# Shaping a nanobody against a LuxR-type helix-turn-helix protein

A lysine at the end of a helix marks this site, offering a binder both its backbone and its long side chain. To one side lies a loop of glycines and alanines, and to the other a patch of leucines with a tyrosine. The target is an HTH luxR-type domain-containing protein from Actinomycetota, and the binder is a 113-residue nanobody.

Target sequence: MRDLGDRSRVGAKGAGALTSREREILRLVAQGLTNAEIAGRLYISTRTAGNHVSNILTKLGLRSRAEAAAYAALHPAG

Starting nanobody: QVQLVESGGGLVQPGRSLRLSCAASGYSIGYLLEAWYRQAPGKQRELVASIGVLGTIDYADSVKGRFTISRDNGKNTVYLQMNSLKPEDTAVYYCNVGGNSYWGQGTQVTVSS

Predicted starting complex, target first:
């Protein structure tokens, strides 16, 4: 059974709503990196990078990468 | 442990109002998407209302103008004010956080003559 990192997914305090990986990807989105550039930086596939970005948008109720970048600018602690 | 507890459901006559509450623990309201879904017998669960982390609010077309989602961060609670209730609003209403991440147990709303 996979250990899904339930503790890292719980938004109990501060900026902990996203996993560590999701916060890392959000920072790269805020810097203007494309999914391909994120994939290269993190040594994952472009498709996997896109799935992470999509999951972040869903978790936060954001409609676009532009909103993700705006959110990251308002919450830089992550 | 994230827990979401809905309350405020009940049996009401058409045209009346109800206010649903979703009290959260182990999670701070505003950190993820908060939403209300509903599921009527034999139907798929559908989004009713949501509020994103930037404050963007969405409503299903069938409830626009009648329902209002809101939140109170001080009480760590999300609300659904339901006005002008119709029989087709009859369903179990679920509180949701983070899209597919966390769900409450649901509260029954029945609108009947």
């Amino acid at each position: 059974m996979r250990d899904l990192g339930d503790r890292s997914r719980v938004g109990a305090k501060g900026a902990g709503a996203l996993t560590s990986r999701e916060r890392e990807i959000l920072r790269l989105v805020a810097q203007g990196l494309t999914n391909a550039e994120i994939a290269g930086r993190l040594y994952i596939s472009t498709r996997t990078a896109g799935n992470h970005v999509s999951n972040i948008l869903t978790k936060l109720g954001l409609r676009s990468r532009a909103e993700a970048a705006a959110y990251a600018a308002l919450h830089p602690a992550g | 442990q994230v827990q979401l507890v809905e309350s405020g459901g009940g049996l009401v006559q058409p045209g009346r109002s109800l206010r649903l509450s979703c009290a959260a623990s182990g999670y701070s309201i505003g950190y993820l998407l908060e939403a209300w879904y509903r599921q009527a017998p034999g139907k798929q669960r559908e989004l009713v209302a949501s509020i994103g982390v930037l404050g963007t609010i969405d409503y299903a077309d069938s409830v626009k103008g009648r329902f209002t989602i809101s939140r109170d961060n001080g009480k760590n609670t999300v609300y659904l004010q339901m006005n002008s209730l119709k029989p087709e609003d009859t369903a179990v209403y679920y509180c949701n956080v983070g899209g597919n991440s966390y769900w409450g147990q649901g509260t029954q709303v029945t609108v009947s003559s």

All structures and binding effects here are computed, and none is measured. Each round is compared with the reference, meaning the best design so far, and its substitutions are carried forward only where stated. Residues belong to the binder unless marked as the target's, and numbering runs sequentially along each chain, not by an antibody scheme.

## Round 1

In CDR1, Ser28 has no steady contact, Tyr31 rests on target Gly14, and Leu32 on target Ala17 and Lys59. How do tyrosine in place of Ser28, glutamine in place of Tyr31 and aspartate in place of Leu32 alter the interaction?

Prediction: It is greatly diminished, and no reliable binding pose emerges. Putting a charge into Leu32's nonpolar contact is a plausible cause, though the three effects cannot be separated.

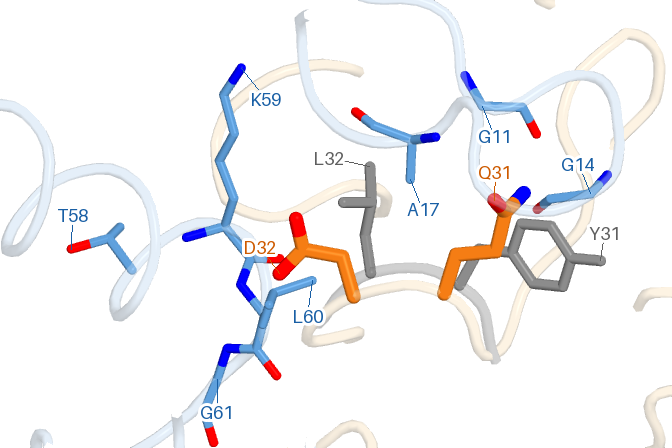
Aspartate in place of Leu32 and glutamine in place of Tyr31, overlaid on the reference pose, with old side chains gray, new ones orange and target residues, including Gly14, Ala17 and Lys59, blue. Dashes in these pictures mark polar contacts in a single prediction; some don't hold up in repeat predictions, and the text doesn't count them.

## Round 2

Tyr27 lacks a steady partner, Asp58 forms a salt bridge with target Arg63, and Ser101 grazes target Lys59. Would glutamate in place of Tyr27, glutamine in place of Asp58 and tyrosine in place of Ser101 give a better binder?

Prediction: No, a worse binder. It cannot be placed on the target with confidence, so the contacts do not reveal which substitution is responsible.

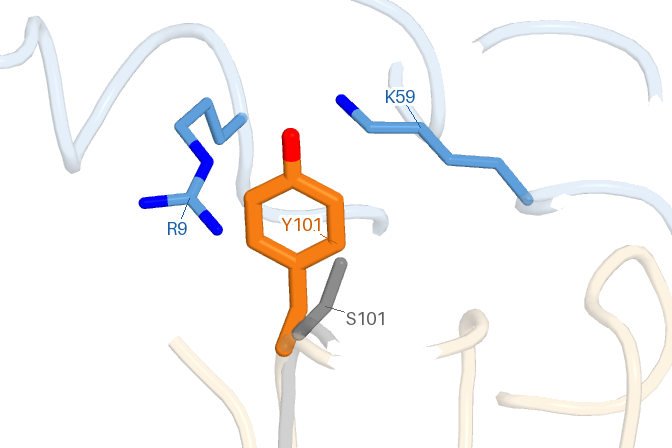
Tyrosine in place of Ser101, overlaid on the reference pose near target Arg9 and Lys59.

## Round 3

Gly26 has no steady contact, and Ser101 skims target Lys59. Val53 in CDR2 sits against target Leu60, Leu62 and Tyr71, with a backbone hydrogen bond to the first. With tyrosine in place of Gly26 and tryptophan in place of both Val53 and Ser101, is binding better or worse?

Prediction: Far worse than the reference, with no dependable pose. Tryptophan may be too large for Val53's niche, but all three substitutions add bulk.

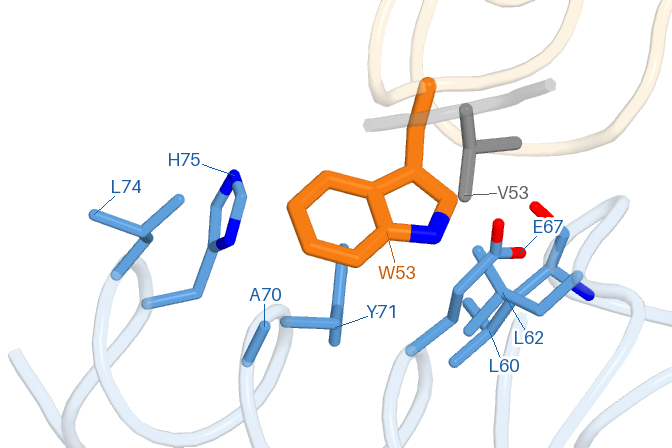
Tryptophan in place of Val53, with target Leu60, Leu62 and Tyr71.

## Round 4

Ile29 and Glu34 in CDR1 and Tyr102 in CDR3 make no steady contact. Are valine in place of Ile29, aspartate in place of Glu34 and phenylalanine in place of Tyr102 likely to make the binder stickier?

Prediction: Yes, likely stickier, and all three are kept. The pose shifts: Phe102 and Tyr27 meet target Gly16, Tyr27 hydrogen-bonds to its backbone, and Leu32 reaches target Leu18. A closer fit to this loop probably helps, though no single substitution can take the credit.

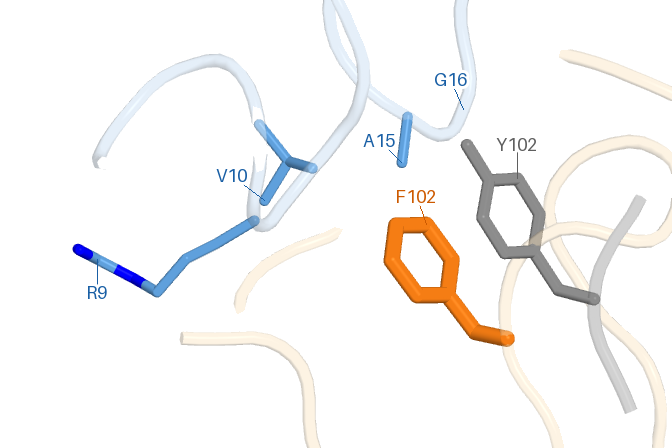
Phenylalanine in place of Tyr102, with target Ala15 and Gly16.

## Round 5

Tyr27 and Ser101 hydrogen-bond to target Gly16, and Ser101 touches target Ala15. Leu33 bonds backbone to backbone with target Lys59 and touches target Gly61. How do histidine in place of Tyr27, methionine in place of Leu33 and aspartate in place of Ser101 alter the interaction?

Prediction: It is essentially unaltered. His27 and Met33 preserve the old contacts, Met33 adds target Leu60, and Asp101 trades the loop for a salt bridge with target Lys59. The pose shifts and contacts elsewhere lapse, including Leu32's with target Leu18, so gains and losses may cancel.

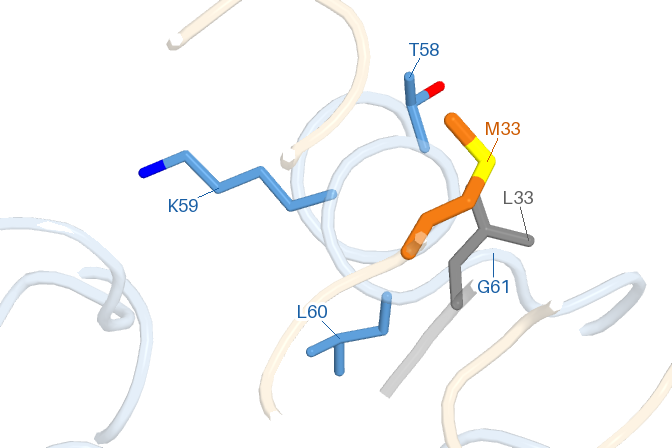
Methionine in place of Leu33, with target Lys59, Leu60 and Gly61.

## Round 6

Tyr27 holds target Gly16, Gly52 brushes target Leu60 and Gly61, and Gly99 just reaches target Lys59. Would phenylalanine in place of Tyr27 and serine in place of both Gly52 and Gly99 give a better binder?

Prediction: No, a much worse one, without a convincing pose. Phenylalanine lacks tyrosine's hydrogen-bonding hydroxyl, and Ser52 may crowd the target's backbone. Either could contribute.

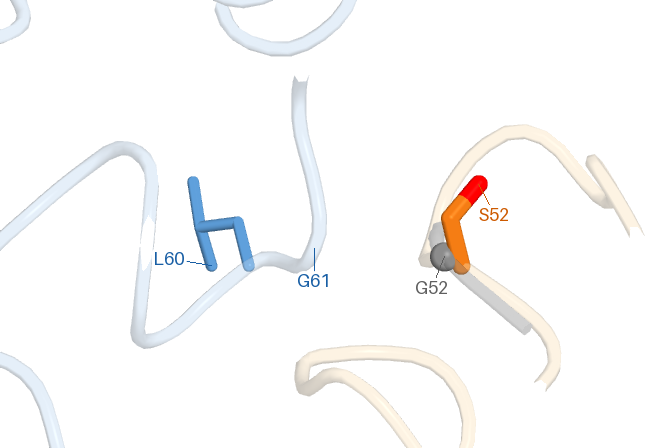
Serine in place of Gly52, with target Leu60 and Gly61.

## Round 7

Tyr27, Leu32 and Phe102 all touch target Gly16, and Leu32 also meets target Ala17, Leu18 and Lys59. With tryptophan in place of Tyr27, serine in place of Leu32 and arginine in place of Phe102, is binding better or worse?

Prediction: Far worse than the reference. In a shifted pose, Trp27 spreads along the target loop without the hydrogen bond, Ser32 makes only glancing contact, and Arg102 and Ser101 lose hold of the loop. The lost nonpolar packing and hydrogen bonds probably outweigh tryptophan's wider reach.

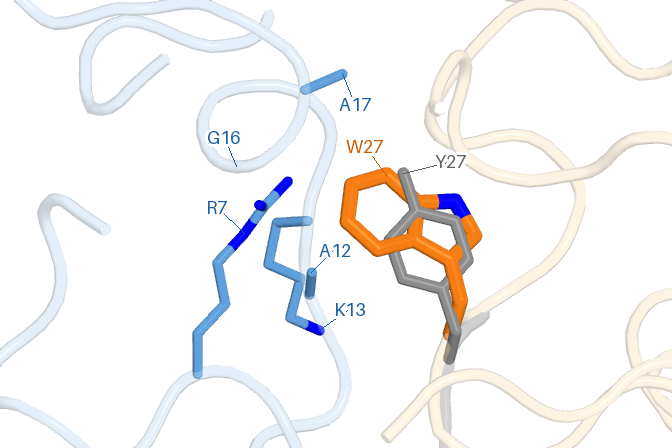
Tryptophan in place of Tyr27 near target Ala12, Lys13, Gly16 and Ala17, with the old binder overlaid on the new pose.

## Round 8

Gly99 in CDR3 only grazes target Lys59. Is alanine in place of Gly99 likely to make the binder stickier?

Prediction: Yes, likely stickier, and Ala99 joins the reference. It now packs against target Lys59. The added methyl probably fills a small gap beside the lysine's hydrocarbon stem, and it may also stiffen CDR3.

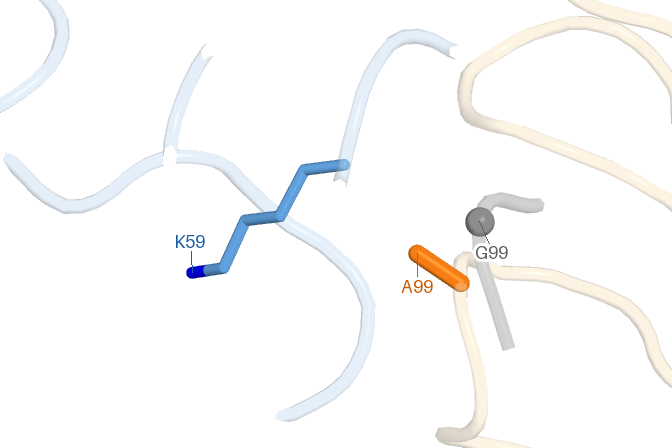
Alanine in place of Gly99, with target Lys59.

## Round 9

Leu54 lies against target Leu62 and Tyr71, Ile57's backbone hydrogen-bonds to target Arg63, and Ser101 engages target Ala15 and Gly16. How do alanine in place of Leu54 and threonine in place of both Ile57 and Ser101 alter the interaction?

Prediction: It is sharply diminished, and the pose becomes uncertain. Alanine may be too short to cover the hydrophobic patch, although it is not tested alone.

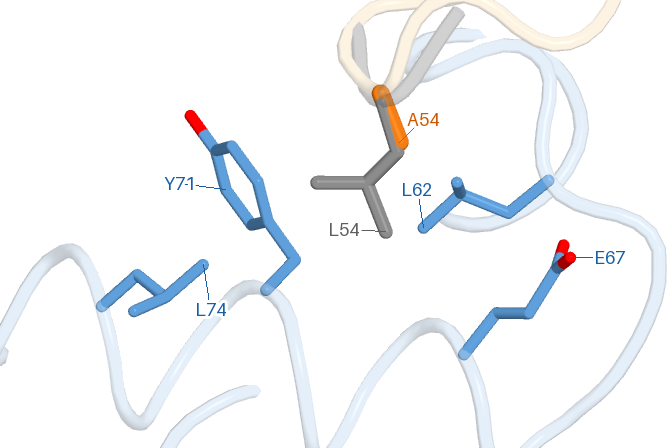
Alanine in place of Leu54, overlaid on the reference pose near target Leu62 and Tyr71.

## Round 10

Tyr31 in CDR1 rests on target Ala17. Would phenylalanine in place of Tyr31 give a better binder?

Prediction: No, an equivalent binder, so tyrosine stays. Phe31 makes the same contact, suggesting that the hydroxyl adds little.

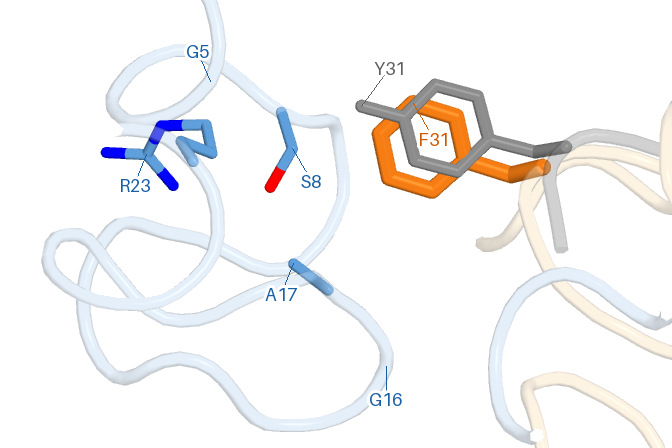
Phenylalanine in place of Tyr31, with target Gly16, Ala17 and Arg23.

## Round 11

Tyr31 touches target Ala17, while Ile57's backbone and Asp58's charge both engage target Arg63. With leucine in place of Tyr31, threonine in place of Ile57 and asparagine in place of Asp58, is binding better or worse?

Prediction: Better than the reference, and all three are carried forward. Leu31 merely brushes target Leu60 and Tyr71, and Thr57 and Asn58 have no steady partners. The contacts do not explain the gain, but the salt bridge appears dispensable.

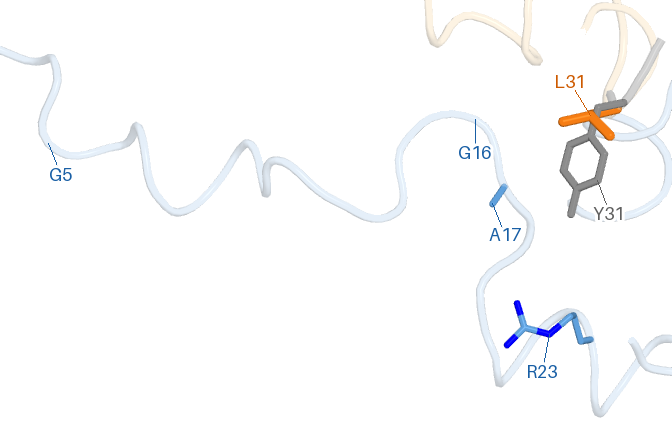
Leucine in place of Tyr31, with target Gly16, Ala17 and Arg23.

## Round 12

Leu32 nestles among target Gly16, Ala17, Leu18 and Lys59, Asn100 has no steady contact, and Phe102 now rests on target Ala15. Are aspartate in place of Asn100 and tyrosine in place of both Leu32 and Phe102 likely to make the binder stickier?

Prediction: No, likely far less sticky. Tyr32 adds target Leu60 and a hydrogen bond to target Leu18's backbone, and Thr57 and Ala99 also gain contacts. However, Tyr27 and Tyr102 let go of the target loop, which may cost more than these additions return.

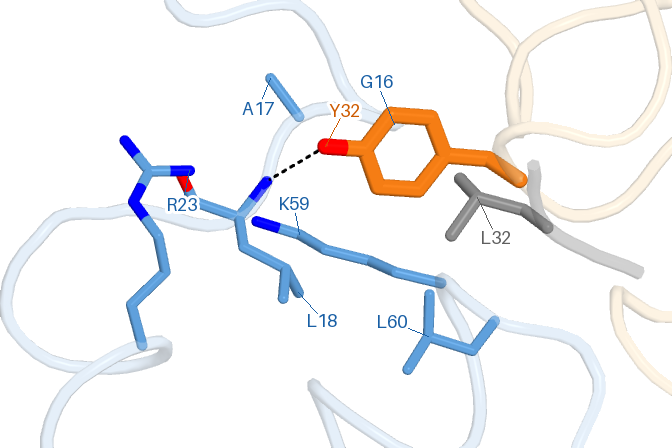
Tyrosine in place of Leu32, with target Gly16, Ala17, Leu18 and Lys59.

## Round 13

Phe102 in CDR3 lies against target Ala15. How does leucine in place of Phe102 alter the interaction?

Prediction: It is diminished. Leu102 scarcely reaches that alanine, suggesting that a flat ring covers the shallow loop surface better than a smaller, branched side chain.

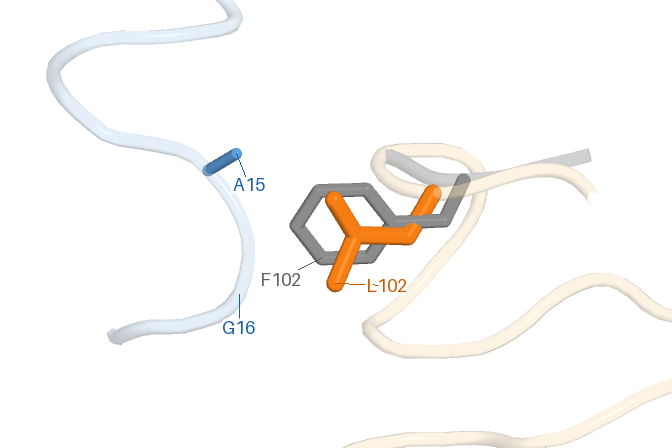
Leucine in place of Phe102, with target Ala15 and Gly16.

## Round 14

Leu54 in CDR2 contacts target Leu62, Glu67 and Tyr71. Would arginine in place of Leu54 give a better binder?

Prediction: No, a far worse binder, with no trustworthy pose. Arginine could in principle pair with the glutamate, but the patch is largely hydrophobic and probably accommodates a charge poorly.

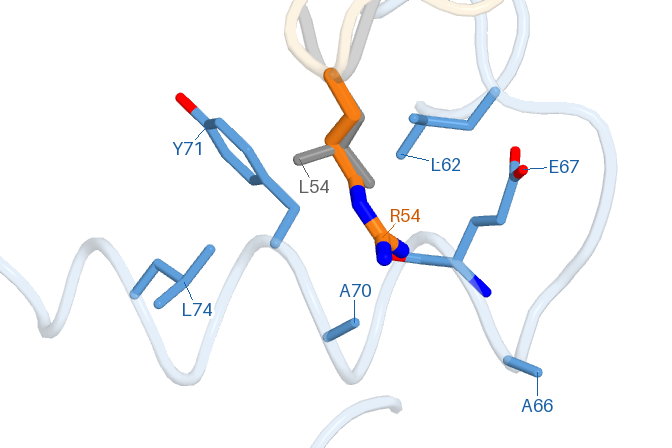
Arginine in place of Leu54, overlaid on the reference pose near target Leu62, Glu67 and Tyr71.

## Round 15

Leu32 spans the target's loop and Lys59, Leu33 bonds to that lysine's backbone, and Gly52 skims target Leu60 and Gly61. With serine in place of Leu32, threonine in place of Leu33 and arginine in place of Gly52, is binding better or worse?

Prediction: Far worse than the reference, and no clear pose emerges. Losing two central leucines and forcing a long side chain into a glycine's space could each be damaging.

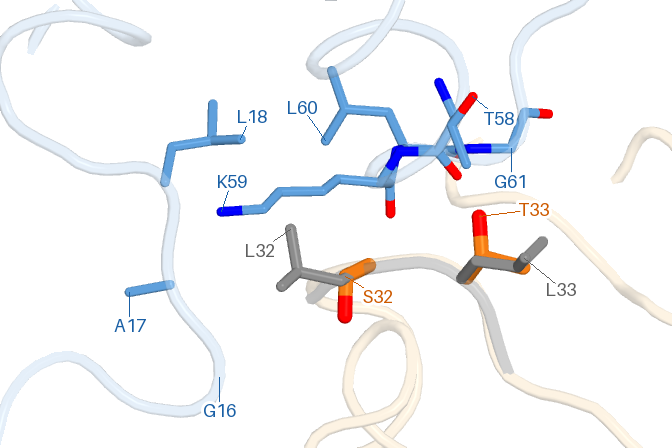
Serine in place of Leu32 and threonine in place of Leu33, overlaid on the reference pose near target Ala17, Lys59 and Gly61.

## Round 16

Thr56 in CDR2 leans on target Arg63. Is tyrosine in place of Thr56 likely to make the binder stickier?

Prediction: No, likely unchanged. Tyr56 keeps that contact and adds target Leu62 and Glu67, but this extra surface may be too exposed to matter.

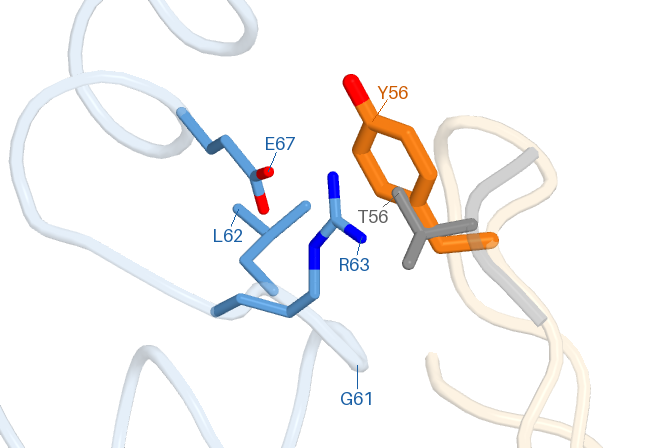
Tyrosine in place of Thr56, with target Leu62, Arg63 and Glu67.

## Round 17

The reference still has Thr56 against target Arg63. How does isoleucine in place of Thr56 alter the interaction?

Prediction: It stays about the same. Ile56 touches the same arginine, so the position seems fairly indifferent to polarity.

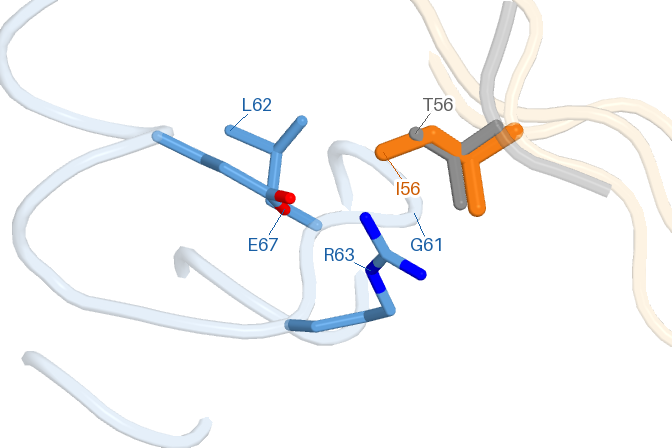
Isoleucine in place of Thr56, with target Leu62, Arg63 and Glu67.

## Round 18

Leu32 touches the target's loop and Lys59. Leu33 and Val53 form backbone hydrogen bonds with target Lys59 and Leu60 respectively, and Val53 also meets the hydrophobic patch. Would valine in place of Leu32, proline in place of Leu33 and asparagine in place of Val53 give a better binder?

Prediction: No, a much worse one that cannot be positioned reliably. All three may contribute, since valine has less reach, proline cannot donate a backbone hydrogen bond, and asparagine brings polarity to a nonpolar surface.

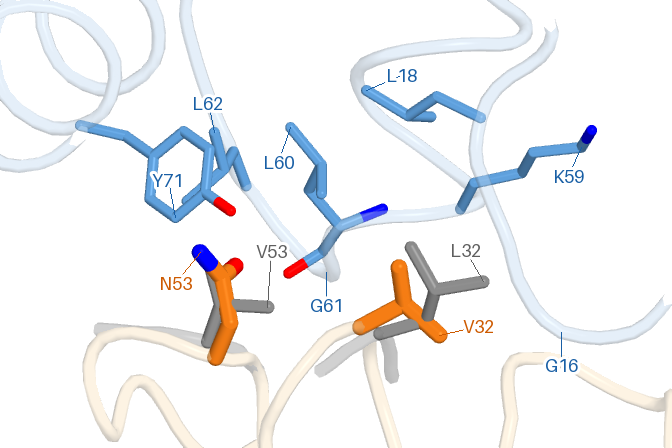
Valine in place of Leu32 and asparagine in place of Val53, overlaid on the reference pose near target Leu18, Lys59, Leu60 and Tyr71.

## Which design comes out best?

The design from round 11 does, carrying Val29, Leu31, Asp34, Thr57, Asn58, Ala99 and Phe102. It is predicted to bind far better than the starting nanobody, with moderate confidence in the modelled interface.

Final nanobody: QVQLVESGGGLVQPGRSLRLSCAASGYSVGLLLDAWYRQAPGKQRELVASIGVLGTTNYADSVKGRFTISRDNGKNTVYLQMNSLKPEDTAVYYCNVGANSFWGQGTQVTVSS

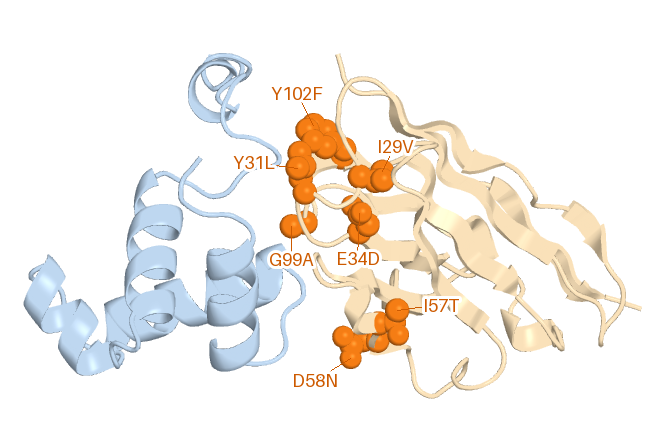
The final complex, with the target pale blue, the binder pale orange and side chains that differ from the start as orange spheres.

## What does this target want from a binder?

At the centre, the predictions favor backbone hydrogen bonds from Leu33 and Val53 to target Lys59 and Leu60, surrounded by modest nonpolar side chains. Leu32 links that lysine to the target loop, Val53 and Leu54 cover target Leu62 and Tyr71, and alanine suits position 99 better than glycine.

Along target Ala15 and Gly16, they favor hydrogen bonds from Tyr27 and Ser101, and phenylalanine over leucine at position 102. Positions 31 and 56 accept several side chains, and a salt bridge to target Arg63 appears optional.

They disfavor arginine at position 54. On the weaker evidence of combined substitutions, they also argue against replacing Leu32, enlarging Gly52, shrinking Leu54 or making position 53 bulky or polar. Added contacts alone do not ensure better predicted binding, especially when the hold on the target loop loosens.